# Side-chain swaps in a nanobody against a streptococcal EIIA protein

The target was the EIIA component of a phosphotransferase system (PTS) from Streptococcus.

Target sequence: MVTDLYQYVSNQNFNNRQEVYGYLASQIDSQTLSQQEIESKFLEREAMGNIEIAQGVVLPHFEGAINRNKIIIIKPKHTIVDWSDTIVQVDLVIALMLTNGSDKSEVIDFVKNLASDDFIEKLKHKN

Starting nanobody, numbered sequentially: QLQLQESGPGLVKPSETLSLTCTVSGGSTNFDNVFVGWIRQPPGKGLEWIGHIFNHILTDYEPSLENRVTISVDTSKNQFSLKLSSVTAADTAVYYCARHSLVTGSEHRGQGTLVTVSS

Here is the predicted structure of the unmutated complex.
């Protein structure tokens, strides 16, 4: 496991989806994408289809011209309400920010584990 | 019930490109948070994983095939595809498409289609 792949965020307030995506964009560097362009990548993914993988658990993700792969797990201090027209409550954000052309085997293994309810519950309690 | 069906030519000439399509039907056919991919079984051998793709972006291919294989998704047709270039007789196999949902945990596999690489 690459120890710099994961970042855990707890006990932080987010009022809405825009604040979450702004935070995520601030946690990754790109030589070619601005923070606004990174935020747009998350929104483009949501336009393609649903990101809710379990009740109150969302998996925003994109692949792009960023400097490294990053998995950011956010347990917000308070439930985020009205995330989108279709996602009314968010208690856990699992964000995948993926760089072009890199080895993603550890990310793929992580994503496969998300099919397990027990794994999701462990993420909710990891502070 | 969700079903996967392989289609494509059963005979491919050496050095050409093997091209298969998997059509998803009979239930929720969206590709939200699913892995889709391909496996094959050469005659008299075990199953070999070829690769998969998650949401158009997270691809993983068998290393020995990586330079010859492409998997792609066409959500408008409820289809995903395999292209394997520069085929040889060693690529003769029964090819299966497969789908694994992150949301439900369900796994589906097609019935398989034989592709023979022969002059």
């Amino acid at each position: 496991m690459v120890t710099d792949l994961y970042q855990y965020v707890s006990n932080q307030n987010f009022n809405n989806r825009q604040e979450v995506y702004g935070y995520l964009a601030s946690q990754i560097d790109s030589q070619t994408l601005s923070q606004q362009e990174i935020e747009s990548k998350f929104l483009e993914r949501e336009a393609m289809g649903n990101i809710e993988i379990a009740q109150g658990v969302v998996l925003p993700h994109f692949e792009g011209a960023i400097n490294r792969n990053k998995i950011i797990i956010i347990k917000p201090k308070h439930t985020i309400v009205d995330w989108s027209d279709t996602i009314v409550q968010v208690d856990l954000v699992i964000a995948l920010m993926l760089t072009n052309g890199s080895d993603k085997s550890e990310v793929i293994d992580f994503v496969k584990n998300l099919a397990s309810d027990d794994f999701i519950e462990k993420l909710k309690h990891k502070n | 019930q969700l079903q996967l069906q392989e289609s494509g030519p059963g005979l491919v000439k050496p050095s050409e490109t093997l091209s298969l399509t998997c059509t998803v039907s009979g239930g929720s056919t969206n590709f939200d948070n699913v892995f889709v991919g391909w496996i094959r079984q050469p005659p008299g051998k075990g199953l070999e994983w070829i690769g998969h793709i998650f949401n158009h972006i997270l691809t993983d291919y068998e290393p020995s095939l990586e330079n010859r294989v492409t998997i792609s998704v066409d959500t408008s047709k409820n289809q995903f595809s395999l292209k394997l270039s520069s085929v040889t007789a060693a690529d003769t196999a029964v090819y299966y498409c497969a789908r694994h949902s992150l949301v439900t945990g369900s796994e589906h596999r097609g019935q398989g289609t034989l592709v023979t690489v022969s002059s």

Every structure and binding outcome described here was computed, and none was measured.

## 1. L58R

With L58R in CDR2, predicted affinity was far lower than for the starting sequence. The binder's Leu58 had nestled among target Leu98, Lys104, Val107, Ile108 and Val111. The variant could not be placed reliably, probably because this largely nonpolar patch accommodated a charged arginine poorly.

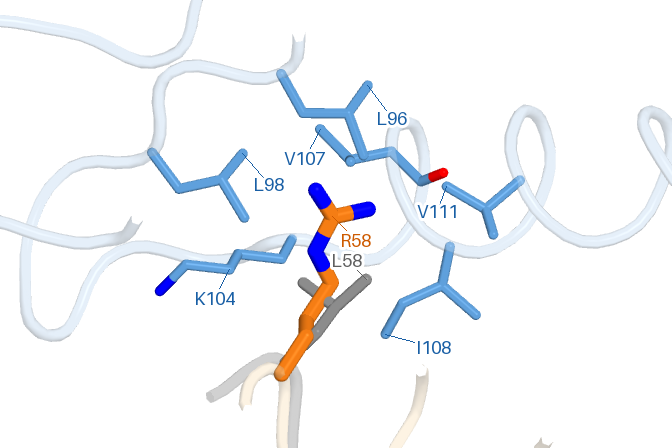
L58R overlaid on the parent pose near target Leu98, Val107, Ile108 and Val111, with the old side chain gray, the new one orange and target residues blue. These views use one predicted model apiece and draw its polar contacts as dashes; the text counts only contacts that most of the models share.

## 2. D32E, F54L, N55R and L58T

The variant combining D32E, F54L, N55R and L58T scored far below the parent sequence. In CDR1, Asp32 had hydrogen-bonded to the backbone of target Asn50. In CDR2, Phe54 had touched target Leu59 and Val111, Asn55 had hydrogen-bonded to target His61, and Leu58 had occupied the nonpolar patch. No dependable pose emerged, and no single swap could be blamed.

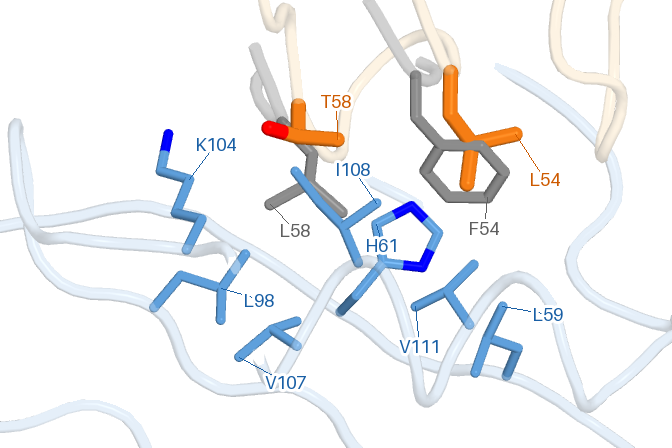
L58T and F54L with target Leu59, His61, Leu98 and Val111.

## 3. I57H

The CDR2 swap I57H reduced predicted binding. The binder's Ile57 had rested against target Glu63, whereas the histidine variant's placement was uncertain. A flat, polar ring may have fitted there less well than a branched aliphatic side chain.

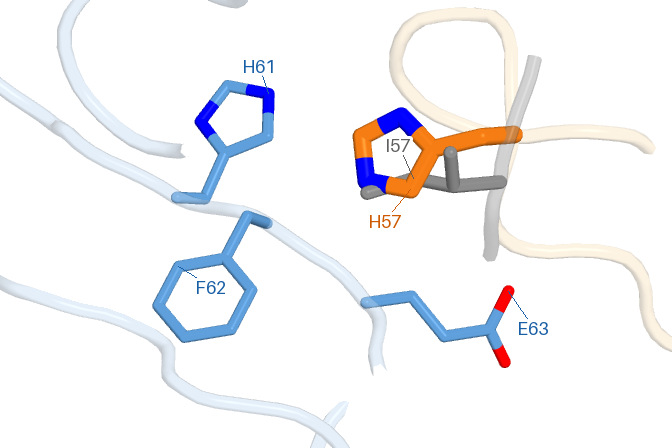
I57H overlaid on the parent pose beside target His61, Phe62 and Glu63.

## 4. D32M and N33T

The calculation strongly disfavored D32M with N33T. Both original CDR1 residues had hydrogen-bonded to the backbone of target Asn50, and Asn33 had also bonded to target Arg45 and touched Ile53. Disruption of this network was a plausible cause, though no trustworthy complex was available to confirm it.

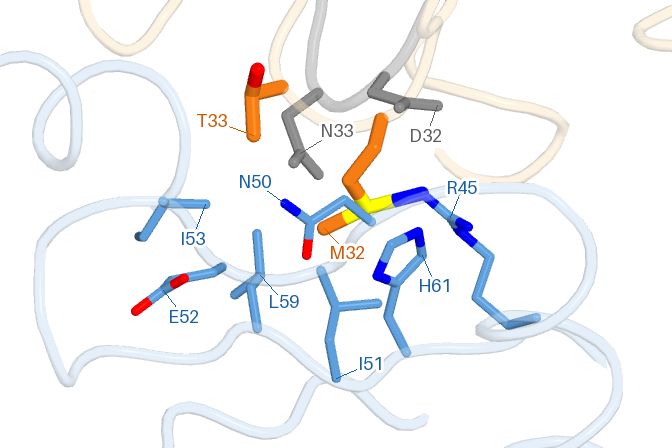
D32M and N33T near target Arg45, Asn50 and Ile53.

## 5. L58Q and V103Y

Predicted binding was sharply reduced by L58Q with V103Y. In CDR3, Val103 had only grazed target Glu52 and Ile53, while the binder's Leu58 had been well surrounded. The new contacts were unresolved. A polar amide in the nonpolar patch seemed the likelier problem, but the bulky tyrosine could also have contributed.

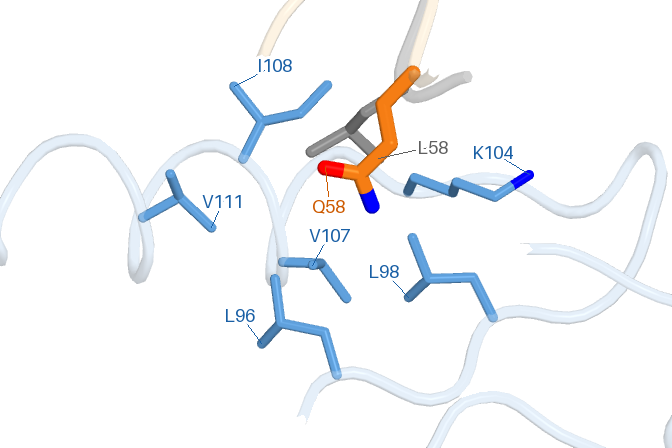
L58Q overlaid on the parent pose among target Leu98, Lys104, Val107, Ile108 and Val111.

## 6. I57E

On its own, I57E scored below the parent sequence. It put an acid where the binder's Ile57 had met target Glu63, and left the binding mode unclear. Charge repulsion was possible, but since histidine had also scored lower, lost isoleucine packing was the simpler shared explanation.

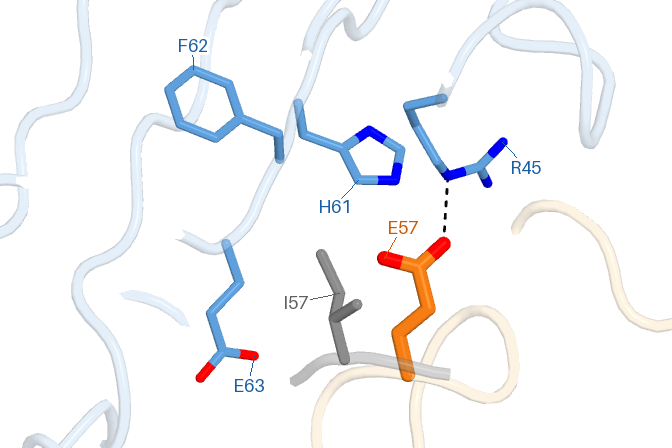
I57E with target Arg45, His61, Phe62 and Glu63.

## 7. F54M

Predicted affinity was lower with F54M. The binder's Phe54 had lain against target Leu59 and Val111, and the methionine variant gave no reliable arrangement. Because methionine is also hydrophobic, the result suggested that the ring's shape and rigidity mattered as well.

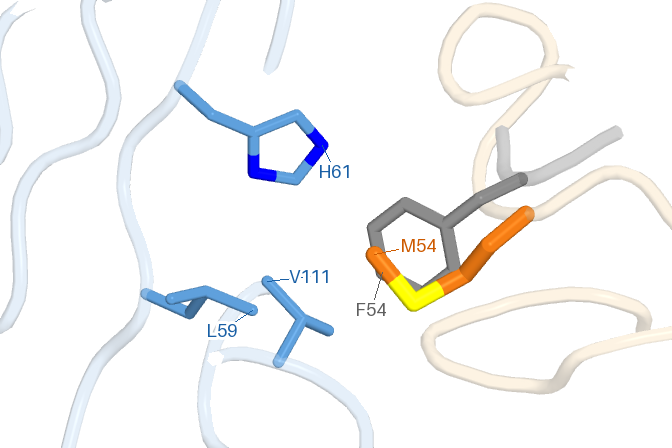
F54M beside target Leu59, His61 and Val111.

## 8. D32K, H52N, F54P and L102F

Together, D32K, H52N, F54P and L102F were heavily disfavored. They reversed the binder's charge beside target Gly49 and Asn50, removed the Phe54 ring, and enlarged a CDR3 residue that had fitted against target Leu114 and Ala115. His52 in CDR2 had only brushed target Ile108 and Lys112. These effects could not be separated, and the pose was uncertain.

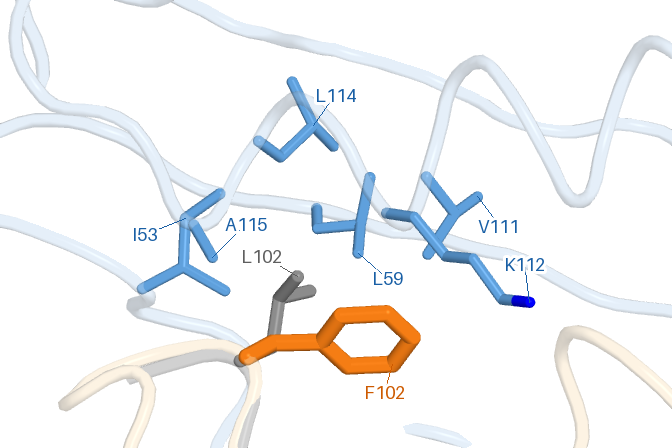
L102F overlaid on the parent pose near target Ile53, Leu114 and Ala115.

## 9. N33D, F35W, H52F and L102N

The variant carrying N33D, F35W, H52F and L102N had much lower predicted affinity. Phe35 in CDR1 had leaned on target Val111 and Lys112, and larger rings at binder positions 35 and 52 may have crowded that helix. Alternatively, the binder may have missed the Asn33 hydrogen bonds or the nonpolar packing of Leu102. The modelled complex was too uncertain to decide.

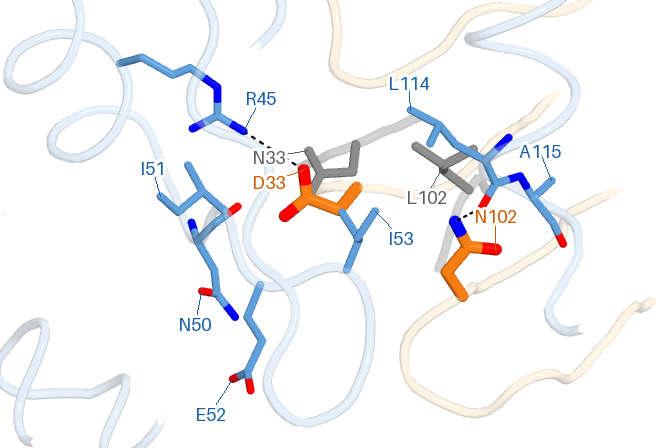
N33D and L102N with target Arg45, Asn50, Leu114 and Ala115.

## 10. H52Y and F54V

Pairing H52Y with F54V greatly reduced predicted binding. No credible pose was found. Valine was probably too short to replace the binder's Phe54 against target Leu59 and Val111, although tyrosine at the lightly engaged position 52 may have carried its own cost.

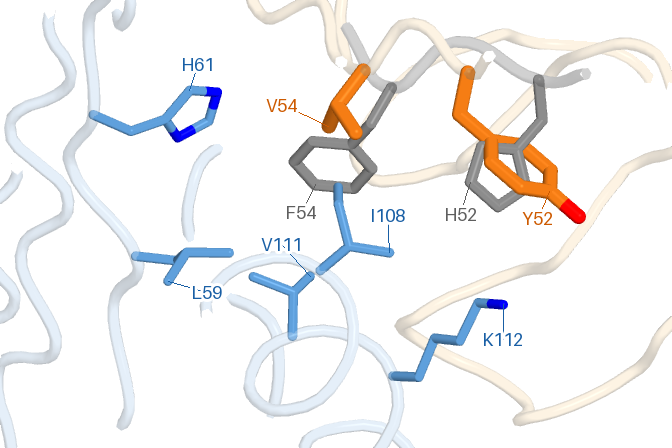
F54V and H52Y near target Leu59, Ile108, Val111 and Lys112.

## 11. F31L and E107D

F31L with E107D was disfavored by the calculation. Neither Phe31 in CDR1 nor Glu107 in CDR3 had touched the target consistently, and the variant's position was poorly defined, so contacts did not explain the result.

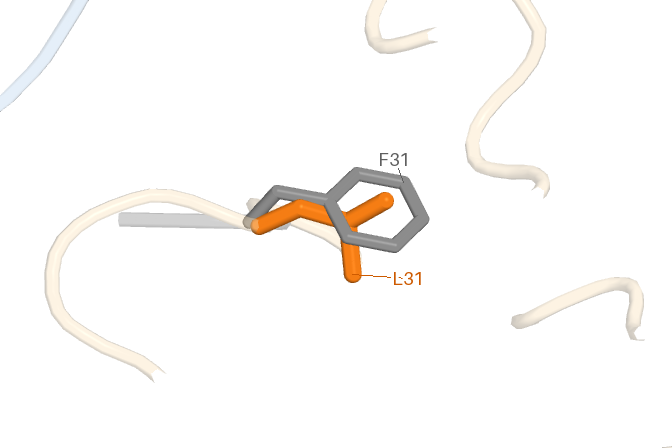
F31L, with no target residue near enough to be drawn.

## 12. H100F and G105K

With H100F and G105K in CDR3, predicted affinity was higher, and this variant became the parent sequence. The binder's His100 had scarcely reached target Ala115, whereas Phe100 packed against it. Gly105 had made no lasting contact, but Lys105 hydrogen-bonded to the backbone of target Leu114, lay against Ala115 and formed a salt bridge with Asp117. Nonpolar coverage and charge pairing could both have helped, and neither swap was tested alone.

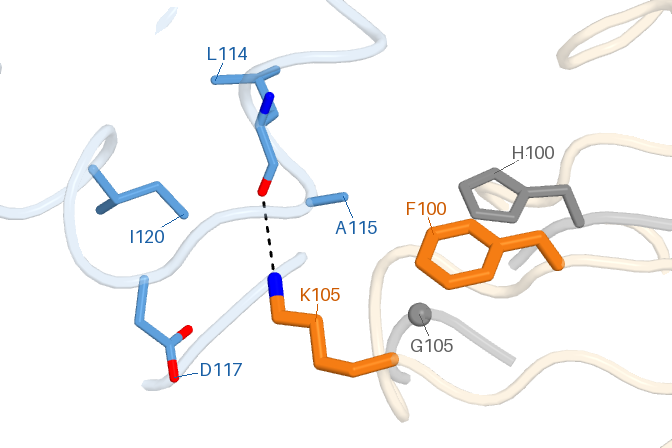
G105K and H100F with target Leu114, Ala115 and Asp117.

## 13. N33S and F35S

The variant with N33S and F35S scored far below the new parent sequence. The binder's Asn33 had engaged the target's Asn50 backbone and Ile53, while its Phe35 had covered target Val111 and Lys112. The serines were probably too small to maintain those contacts, although the variant could not be positioned with confidence.

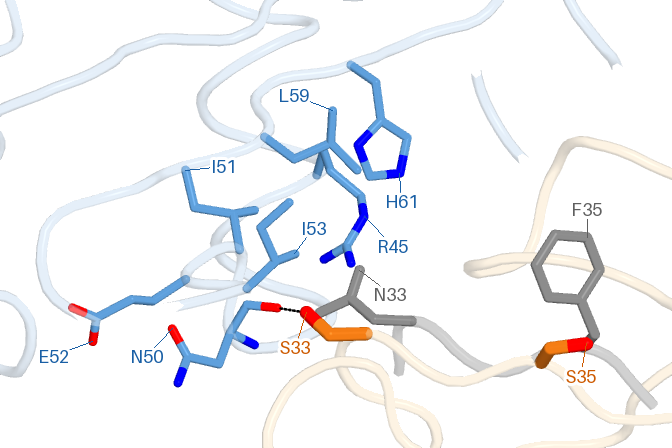
N33S and F35S with target Arg45, Asn50, Ile53 and Leu59.

## 14. F100I

Predicted binding was essentially unchanged by F100I, so Phe100 stayed. Isoleucine only skimmed target Ala115, and the binder's Lys105 went from a salt bridge to simple packing with target Asp117. Meanwhile, binder Leu58 and Leu102 gained contacts with target Val111 and Ile53, respectively, perhaps in compensation. An aromatic ring at position 100 thus appeared dispensable.

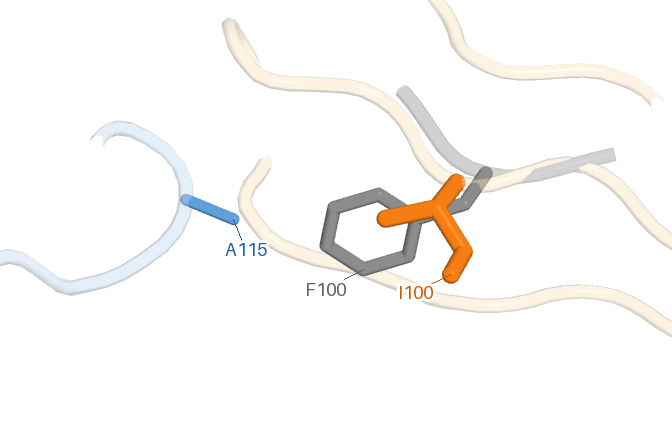
F100I beside target Ala115.

## 15. D32I

The calculation favored D32I, which was carried forward. The binder's Asp32 had touched target Gly49 and hydrogen-bonded to the Asn50 backbone. Ile32 gave up that bond and settled against target Met48 and Gly49, suggesting that nonpolar packing was worth more here than a hydrogen bond from a charged group that is costly to desolvate.

Elsewhere, binder Asn33 replaced Phe54 in contacting target Leu59, while binder Leu102 and Val103 reached target Ile53 and Asn50, respectively.

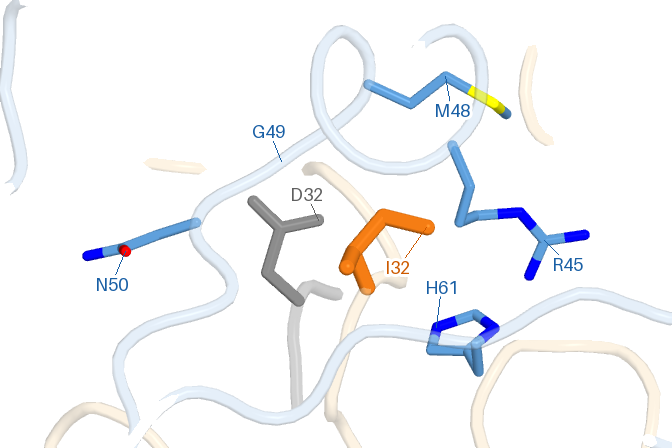
D32I among target Arg45, Met48, Gly49 and Asn50.

## 16. N55D and D60T

N55D with D60T scored about level with the parent sequence, and the pair was not kept. In CDR2, Asp55 preserved the hydrogen bond to target His61 and added a salt bridge to Arg45. The binder's Thr60 still touched target Ile108 but lacked the salt bridge that Asp60 had made with target Lys112. One ion pair gained may have offset one lost, though several other contacts also shifted.

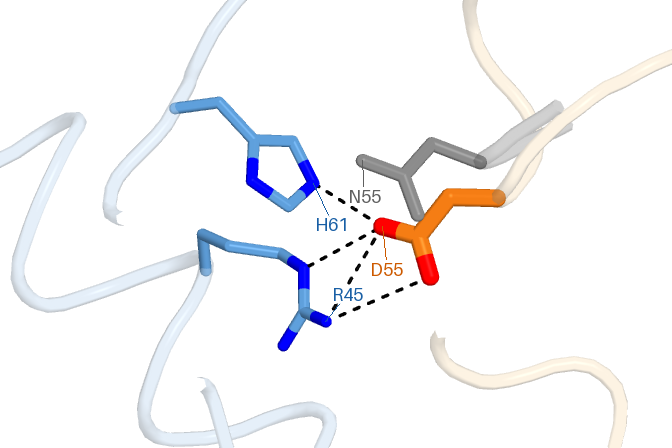
N55D with target Arg45 and His61.

## 17. V34S, N55D, H56G and D60E

Predicted binding was improved by V34S, N55D, H56G and D60E, and all were retained. The binder's Asp55 again paired with target Arg45 and bonded to His61. This time Glu60 maintained both the salt bridge to target Lys112 and the contact with Ile108, despite lying near the like-charged target Asp109. Holding both ion pairs was a plausible advantage.

The other swaps could not be discounted, although binder position 34 made no steady contact before or after, and Gly56 lost only histidine's faint touch on target Arg45. Binder Ile32 and Asn33 also engaged Arg45, and Phe54 regained target Leu59, while losses included the contact between binder Ile57 and target Glu63.

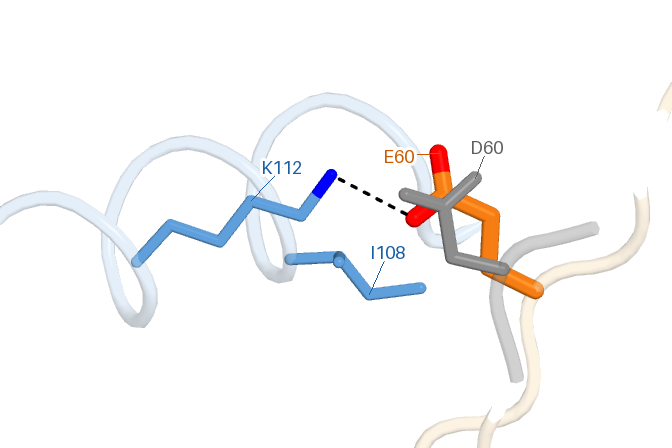
D60E beside target Ile108 and Lys112.

## What this target wants from a binder

Variant 17 was the best overall. It carried D32I, V34S, N55D, H56G, D60E, H100F and G105K, had a confidently modelled interface, and scored far above the starting nanobody.

Final sequence: QLQLQESGPGLVKPSETLSLTCTVSGGSTNFINSFVGWIRQPPGKGLEWIGHIFDGILTEYEPSLENRVTISVDTSKNQFSLKLSSVTAADTAVYYCARFSLVTKSEHRGQGTLVTVSS

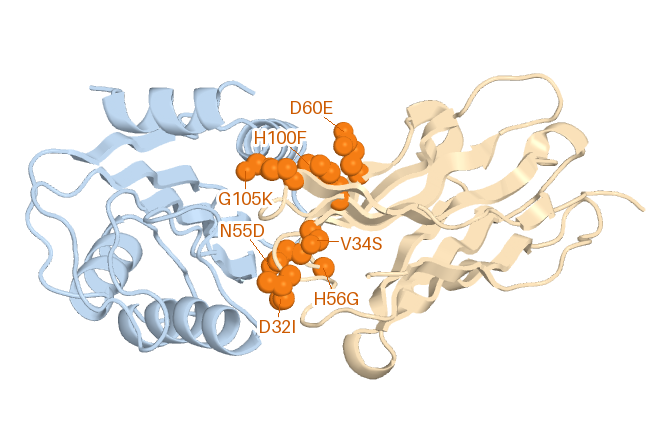
The whole final complex, with the target pale blue, the binder pale orange and side chains that differ from the start as orange spheres.

The predictions favored a hydrophobic center, with binder Leu58 in the patch around target Leu98, Val107 and Ile108, and the binder's Phe35 and Phe54 rings against target Val111. Nonpolar contact extended through binder Ile32 to target Met48 and Gly49, and through binder Leu102 to target Leu114 and Ala115. Phenylalanine and isoleucine served about equally at binder position 100.

Around that center, the favored designs offered complementary polar groups: binder Asn33 for the target's Asn50 backbone, Asp55 for target Arg45 and His61, an acid at position 60 for target Lys112, and Lys105 for target Asp117. Support for these came from combined swaps, so their individual worth remained uncertain.

The calculation disfavored arginine at binder position 58, methionine at 54, and histidine or glutamate at 57, each as a single swap. More broadly, every variant that replaced the binder's Asn33, Phe35, Phe54, Leu58 or Leu102 had lower predicted affinity, usually with other swaps present, so the predictions favored leaving those side chains in place.